# A nanobody against ribonuclease HII

The target is ribonuclease HII from Bacillota, or possibly one domain of it, and the binder is a 115-residue nanobody. All structures and binding effects described here are computed predictions, and none has been measured.

Target sequence: MFENYEKDYSKMGFKDIVGIDEVGRGTLFGDVVACAIIMPMDLRIEGIKDSKKLTEKKREKLYEIILEEALAVGVGRVDSDTIDKINIRMATHLAMSKAISNLRDRNGDEVTPDILLIDAEKIESEFTQVSIVKGDDKCYSIACASIVAKVYRDRLCKLWAKEYPGYGLERHKGYATKLHREAIKLYGPSDMHRKSFLKNIGDW

Starting design: EVQLVESGGGLVQTGDSLRLSCAASGSITNPHYMAWFRQAPGKQRELVARVYRSGVLLYADFAKVRFTISRDTAKQTVYLQMSSLRPEDTAVYYCAVLYNGIQYWGQGTQVTVSS

The two are predicted to dock like this:
Amino acid sequence: MFENYEKDYSKMGFKDIVGIDEVGRGTLFGDVVACAIIMPMDLRIEGIKDSKKLTEKKREKLYEIILEEALAVGVGRVDSDTIDKINIRMATHLAMSKAISNLRDRNGDEVTPDILLIDAEKIESEFTQVSIVKGDDKCYSIACASIVAKVYRDRLCKLWAKEYPGYGLERHKGYATKLHREAIKLYGPSDMHRKSFLKNIGDW
Amino acid sequence: EVQLVESGGGLVQTGDSLRLSCAASGSITNPHYMAWFRQAPGKQRELVARVYRSGVLLYADFAKVRFTISRDTAKQTVYLQMSSLRPEDTAVYYCAVLYNGIQYWGQGTQVTVSS
């Protein structure tokens, strides 16, 4: 059961309360993706939970409803080259910042957050923020953001699998599975692989 | 023509349970969602619960614990099971259906919860 973060901050006078989470921090391939989202305060979609605990079919269904019910959504991406240049922690923060700057309401208008509820990260931002450890288990809007980010990135992985066949991206979504590591050893890394993550490939 | 027929309202006591039904008739096939709204005297109409075509459920916070929405797709009927009723649940309950971009409304059924 989610804690009442959004309602508690609303009682303190915060209006636009944004939930934020990322996906793809631990992958060998492709972008890290973050989602910023504002959900209605007094409505709850049944079945929302940690995106990793949902089947792909259930995540896709929830994704569609989350987007239909959201008051505002923004997505941010940071590619593998940038990850190599600035490291994964800073790239994750950059993806979150891009998600916030891309935040749009249902009319397509920009939304200025009053407070950010962020899963386990603290970013450089002018906005008031609260870092919530395991926020995707505790905070409804963070859980919604996690599902949106996960489905968004999974769909990118399906496109990437067509552009970079043979690595198994459609199955492992870029994570360091045995299949993925063996493909890298056989074919070499692609230009979308995070080369900074591959320095110990001989020990795999 | 789309018709929504609600039933199951009535006068009950605090703590009682009540089940509302709404049958959609006419040419409705596979609506985007079916829903229950309510309107207490002097208040604005508010969403209680919604069931999407996908089977995903949406609840207002006040309803999440005590109310359950469900649907029989074969009968094109939506239900609202209400438990542990309180005087503040007193309202006219309306069935609604979103079909082909149009939201249709039922006539409403009165639920009155006495203390």

Residues are numbered sequentially along each chain, without an antibody numbering scheme.

The starting design sits mainly on its CDR2. Binder Leu57 and Tyr59 form backbone hydrogen bonds with target Glu46 and Arg44, along the edge of a short strand, and binder Leu58 lies between that strand and a helical stretch of the target. Against this stretch, which includes Lys61, Ile65, Glu68 and Glu69, the binder places Arg50, Tyr52, Ser54 and Val56, along with His32 from CDR1. From the framework, Leu47 touches target Leu43, Lys64 touches target Arg44, and Asp61 meets target Lys7 and Asp42.

Every replacement is in the binder. Each variant is built on, and compared with, the working design, meaning the best one so far.

## CDR2 across the helix and strand

The first variant is Tyr52Ser. The tyrosine rests on target Ile65 and Glu68 and hydrogen-bonds to Glu69. With this replacement, the binder is predicted to grip the target far worse, and no reliable pose emerges. Serine keeps a hydroxyl, but is probably too short to reach the glutamate or cover the isoleucine.

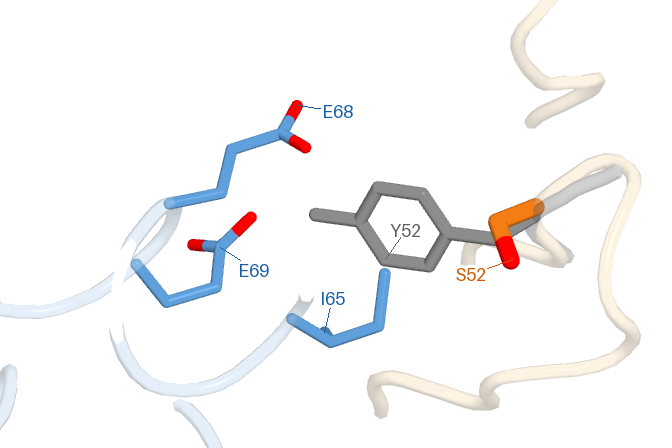
Tyr52Ser overlaid on the working design near target Ile65, Glu68 and Glu69, with the old side chain in gray, the new one in orange and target residues in blue. Dashes in these pictures mark polar contacts in a single prediction; a bond that most other predictions lack is treated as absent in the text.

Leu58Tyr changes a residue that touches target Leu43, Arg44, Ile45 and Glu69. Relative to the working design, predicted binding deteriorates sharply. The variant has no well-defined placement, perhaps because a long, rigid ring does not fit the space that leucine occupies.

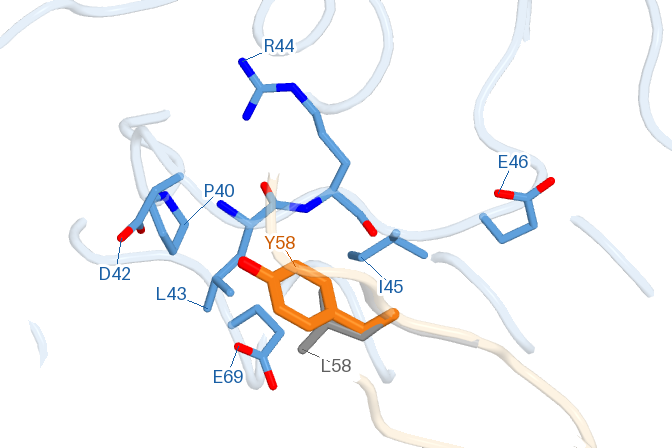
Leu58Tyr overlaid on the working design, with target Leu43, Arg44, Ile45 and Glu69 among its surroundings.

Leu57Gly removes the side chain of a residue that lies against target Glu46 and pairs with its backbone. Owing to this replacement, the modelled complex weakens, and its pose becomes uncertain. Glycine can still form backbone hydrogen bonds, so lost packing and a more flexible strand are the likelier causes.

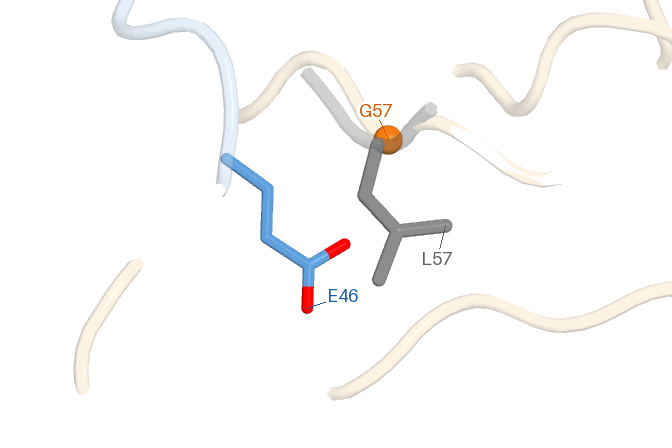
Leu57Gly beside target Glu46.

Ser54Asn lengthens a residue whose only contact is with target Lys61. With asparagine here, the binder is predicted to grip far better, and this variant becomes the working design. Asn54 hydrogen-bonds to the backbone of Lys61, makes a further hydrogen bond to that lysine through its own backbone, and packs against both Lys61 and Ile65. Binder Val56 now touches Lys61 too, while binder Asp61 sits near the like-charged target Asp42. The amide seems to have the reach to anchor the loop on the helix.

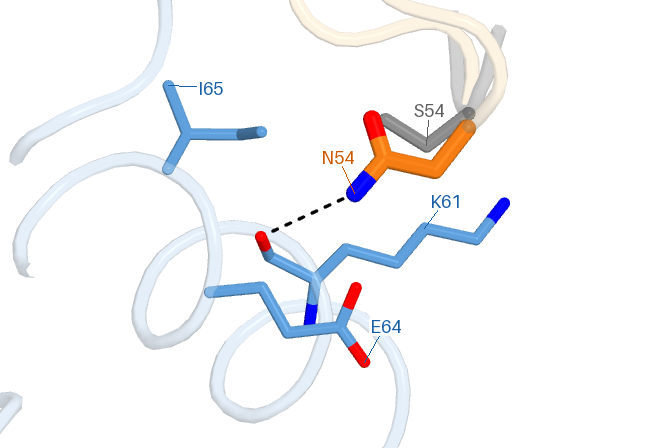
Ser54Asn near target Lys61, Glu64 and Ile65.

Leu58Tyr is next made on the design carrying Asn54, again replacing the leucine that contacts target Leu43, Arg44, Ile45 and Glu69. Predicted binding falls steeply, with no dependable pose. The added hold on the helix apparently does not make up for a poor fit here.

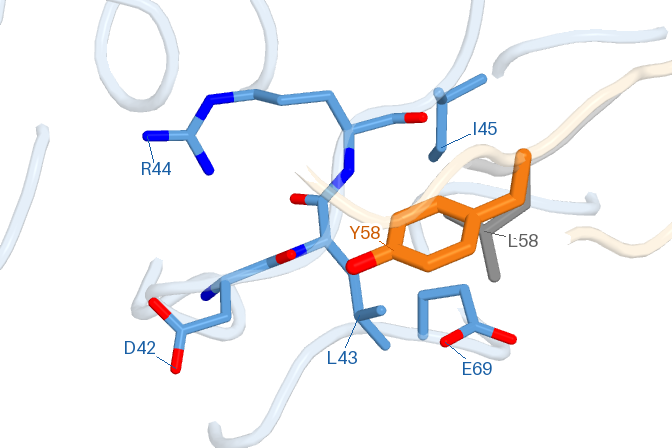
Leu58Tyr overlaid on the working design near target Asp42, Leu43, Arg44, Ile45 and Glu69.

Leu58Phe puts a ring without a hydroxyl among those same target residues. The complex is expected to be much weaker, and again its arrangement is unresolved. Since phenylalanine fares as tyrosine does, the size or shape of the ring is a likelier obstacle than its polarity.

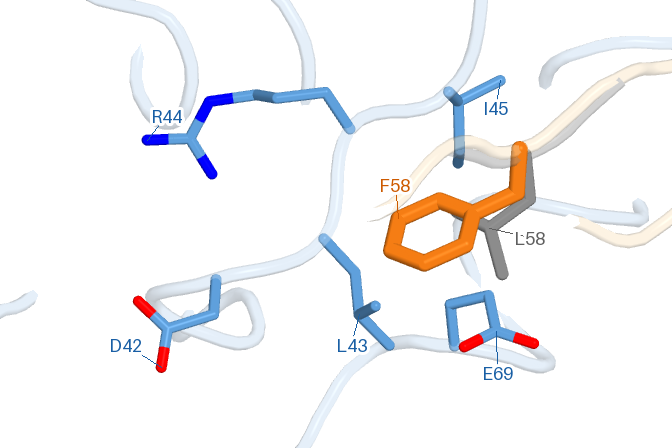
Leu58Phe overlaid on the working design near target Asp42, Leu43, Arg44, Ile45 and Glu69.

## The helix face and surrounding loops

One variant combines Arg53Asp and Val56Ile in CDR2 with Asn100Gln in CDR3. Only the valine has steady target contacts, with Lys61, Leu62 and Ile65. With these replacements, the binder is predicted to grip better, and all three enter the working design. Ile56 touches the same residues, while Asp53 and Gln100 make no lasting contact. The extra carbon may fill the hydrophobic patch more fully, and Asp53 may suit the nearby target lysines, but no one replacement can be credited.

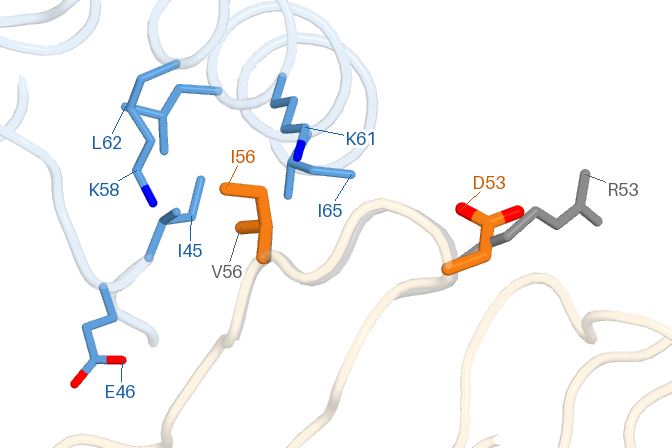
Val56Ile and Arg53Asp, with target Lys58, Lys61, Leu62 and Ile65 among the residues drawn.

His32Lys, Asn54Gln and Leu57Asp come together. The histidine packs against and hydrogen-bonds to target Glu68, the asparagine holds Lys61 and Ile65, and the leucine pairs with Glu46. Relative to the working design, modelled binding deteriorates greatly, and no clear pose is found. Asp57 could repel Glu46 and glutamine could overshoot the Lys61 backbone, though the effects cannot be separated.

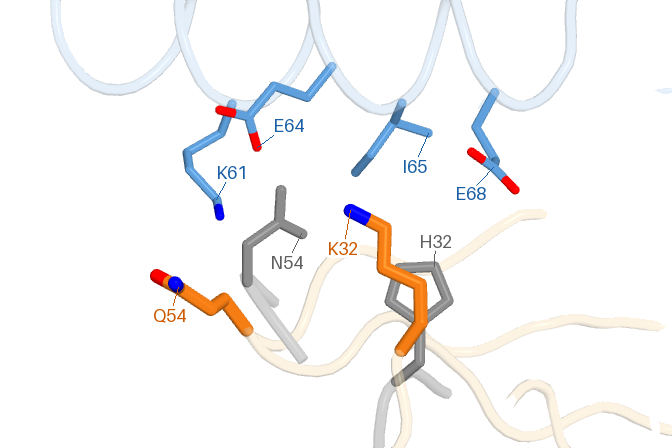
Asn54Gln and His32Lys near target Lys61, Glu64, Ile65 and Glu68.

Ile56Arg introduces a charge where isoleucine lies on target Lys61, Leu62 and Ile65. Owing to the arginine, the predicted complex weakens severely and has no settled pose. A long, positive side chain probably suits neither the hydrophobic patch nor the adjacent lysine.

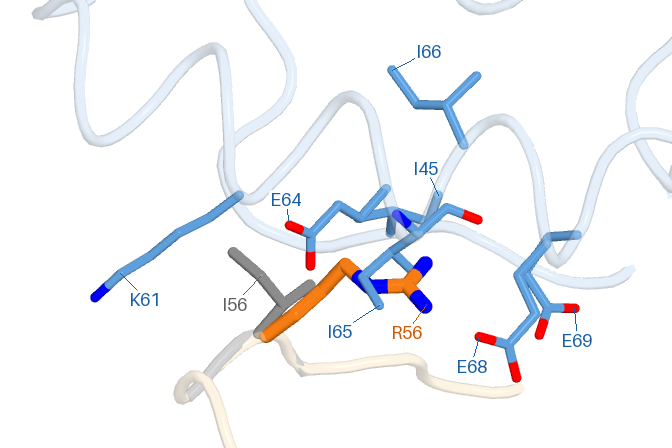
Ile56Arg overlaid on the working design, with target Ile45, Lys61 and Ile65 among its neighbors.

Another variant joins Ile56Arg with Leu57His and Leu58Ala. The original three residues span the helix patch, target Glu46 and the site beside Leu43 and Ile45. This binder is predicted to grip far worse and cannot be placed with confidence. Arg56 is already very costly alone, so the result says little about the histidine or alanine.

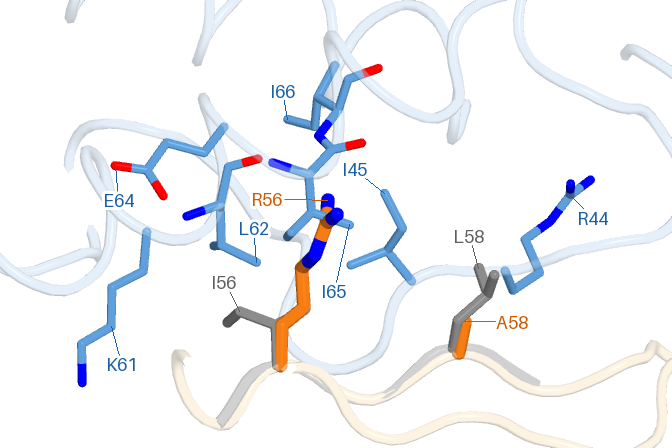
Ile56Arg and Leu58Ala overlaid on the working design, near target residues including Arg44, Ile45, Leu62 and Ile65.

His32Tyr enlarges the CDR1 ring that touches and hydrogen-bonds to target Glu68. Predicted binding declines heavily. Tyr32 only grazes Ile65 and Glu68, and the hydrogen bond is gone. Histidine's ring nitrogen probably meets the glutamate at a distance that the tyrosine hydroxyl cannot match.

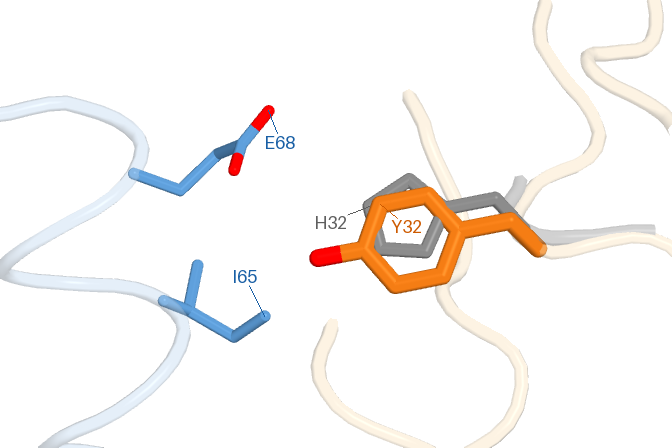
His32Tyr near target Ile65 and Glu68.

## The glutamate contacts and the strand edge

Tyr52Phe, Asn54Gln and Tyr59Asp alter residues that hydrogen-bond to target Glu69, Lys61 and Arg44, respectively. Together they leave the modelled complex much weaker. The binder moves elsewhere: Phe52 lies on target Tyr152, Gln54 touches Tyr152, Arg155 and Leu156, and Asp59 only brushes Glu68 and Arg106. Disturbing several anchors at once plausibly releases the original pose, but their shares are unknown.

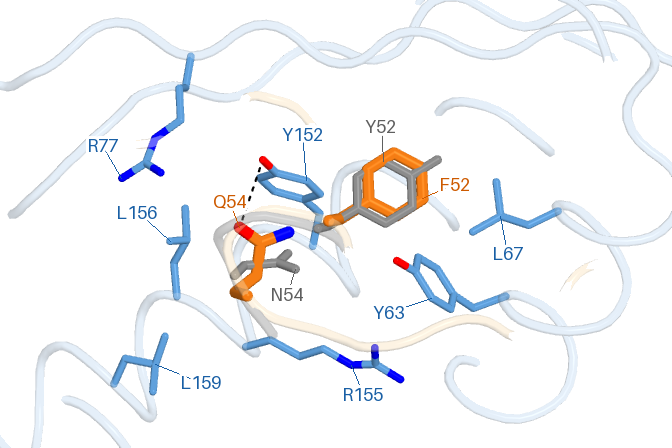
Overlay of Asn54Gln and Tyr52Phe, with target Tyr152, Arg155 and Leu156 among the residues drawn.

His32Asn, Leu57Glu and Leu58Asn change the partner of target Glu68 and both leucines along the target's strand. With this set, the binder is predicted to grip about as well as before, and the working design is kept. The pose differs, however. Asn32 hydrogen-bonds to the backbone of target Val75, Asn58 touches Leu67, and Glu57 has no steady partner. These few contacts do not explain the even result, nor do they show that the original site accepts these polar residues.

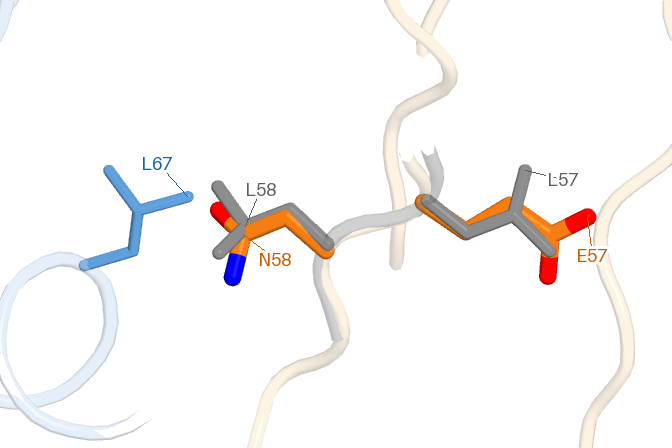
Overlay of Leu58Asn and Leu57Glu, with target Leu67 drawn.

Arg50Ser, Tyr52Arg and Leu58Arg replace the residues gathered around target Glu69, which meet it through a salt bridge, a hydrogen bond and packing, respectively. Relative to the working design, computed binding is far poorer. The binder relocates, with Arg52 on target Phe14 and salt-bridged to Asp114, Arg58 against Lys15 and the backbone of Gly13, and Ser50 just reaching Met12. Positive charge alone apparently cannot stand in for the original fit around Glu69.

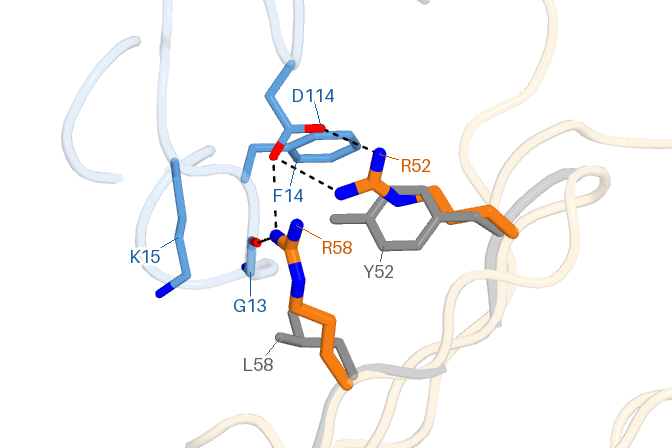
Overlay of Leu58Arg and Tyr52Arg, with target Gly13, Phe14, Lys15 and Asp114 drawn.

## The CDR2 tip and CDR3

Asn54Pro replaces the residue that hydrogen-bonds to target Lys61 and packs on it and Ile65. Owing to the proline, the predicted complex weakens greatly. Pro54 keeps only the packing on Lys61. Farther away, binder Tyr52 loses its hydrogen bond to Glu69, Leu47 leaves Leu43, and Leu58 leaves Arg44. Proline has no hydrogen-bond donor and restricts the backbone, so it probably both removes the anchor and distorts the loop.

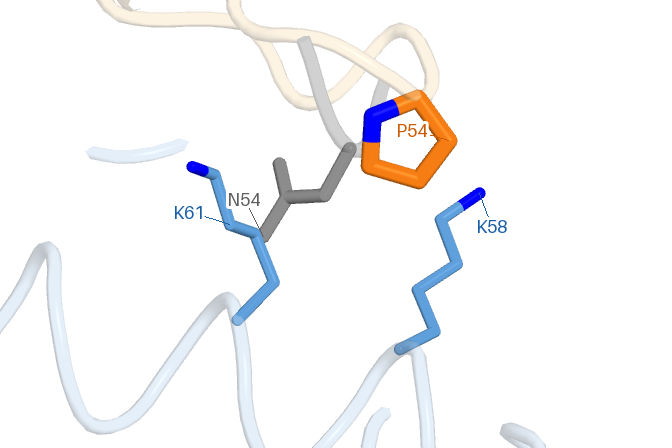
Overlay of Asn54Pro near target Lys58 and Lys61.

Leu98Lys changes a CDR3 residue with no steady target contact. With lysine here, the binder is predicted to grip better, and the replacement is carried forward. Lys98 has no steady partner either, so the contacts offer no explanation. An effect on loop shape or overall charge is possible.

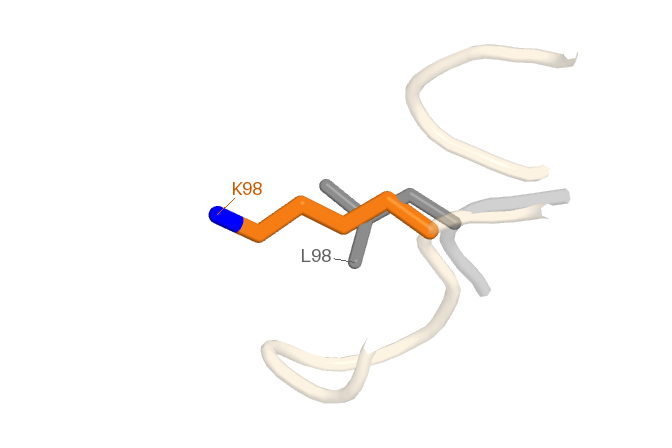
Leu98Lys, with no target residue near enough to be drawn.

Arg50Lys, Asn54Asp and Tyr59Ile change the salt-bridge partner of target Glu69, the residue on Lys61 and Ile65, and the backbone partner of Arg44. Predicted binding deteriorates by a wide margin. Lys50 keeps the salt bridge, Ile59 keeps the backbone bond and adds packing on Glu46, and binder Asp53 gains a salt bridge to Lys61. However, Asp54 only packs on Lys61, and binder Tyr52 comes off Glu68. Aspartate's inability to donate a side-chain hydrogen bond to the helix backbone is a plausible cause, though it is not isolated here.

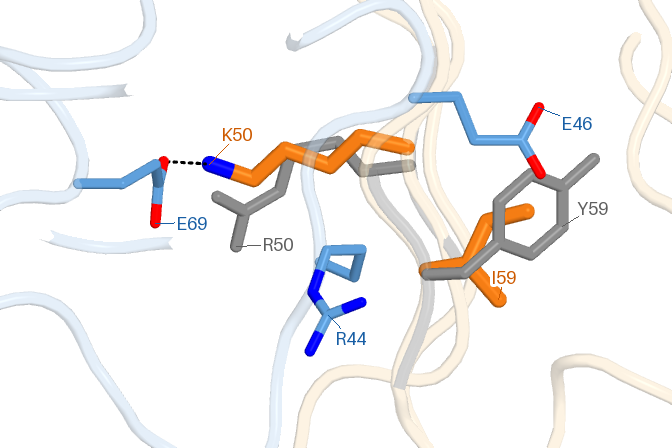
Tyr59Ile and Arg50Lys near target Arg44, Glu46 and Glu69.

Asn54Ser restores the starting residue where asparagine bonds to the backbone of target Lys61 and packs on Lys61 and Ile65. The modelled complex weakens, so Asn54 stays. Serine touches only Lys61, which supports the inference that the amide's reach and hydrogen bond matter.

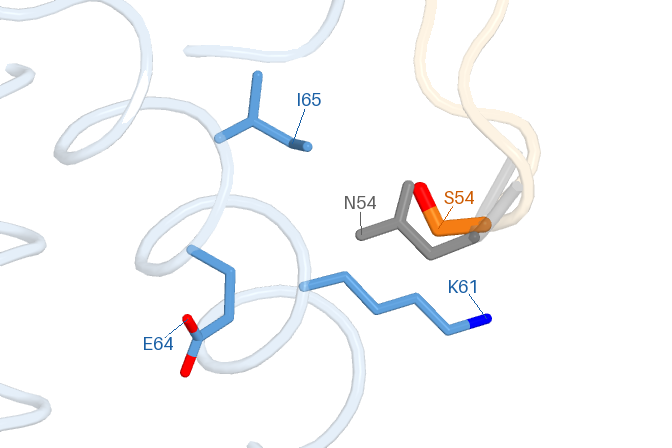
Asn54Ser near target Lys61, Glu64 and Ile65.

## The complete interface

The best design overall carries Arg53Asp, Ser54Asn, Val56Ile, Leu98Lys and Asn100Gln. It is predicted to bind far better than the starting design, and its interface is modelled with confidence.

Final design: EVQLVESGGGLVQTGDSLRLSCAASGSITNPHYMAWFRQAPGKQRELVARVYDNGILLYADFAKVRFTISRDTAKQTVYLQMSSLRPEDTAVYYCAVKYQGIQYWGQGTQVTVSS

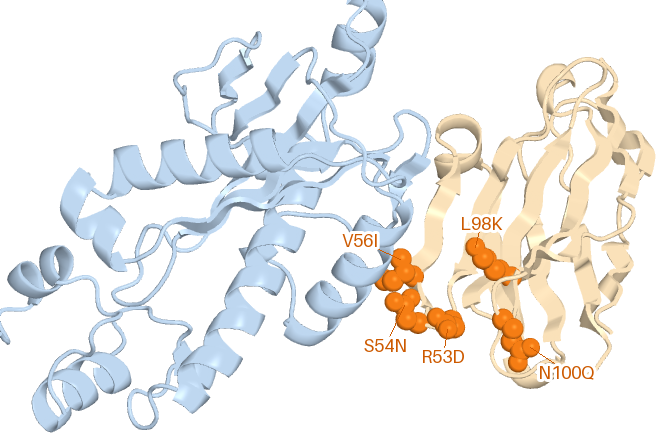
The whole final complex, with the target in pale blue, the binder in pale orange and the side chains that differ from the start as orange spheres.

The predictions favor a binder whose CDR2 bridges the target's strand and helix. On the helix, they favor asparagine at binder position 54 to bond with the Lys61 backbone, and a branched hydrophobic residue at 56 to cover Leu62 and Ile65. The target's Glu68 and Glu69 are best served by binder His32, Tyr52 and a positive residue at 50, which is arginine in the final design.

Along the strand, the predictions favor leucine at 58 against target Leu43 and Ile45, flanked by Leu57 and Tyr59 pairing with the target's backbone. Lys98 is favored for reasons that remain unclear, while Asp53, Ile56 and Gln100 are supported only as a group.

At this site, the predictions argue against tyrosine at 32, serine at 52, proline or serine at 54, arginine at 56, glycine at 57 and aromatic rings at 58. They also discourage changing several anchoring residues at once, which here never improves predicted binding and usually costs the original pose.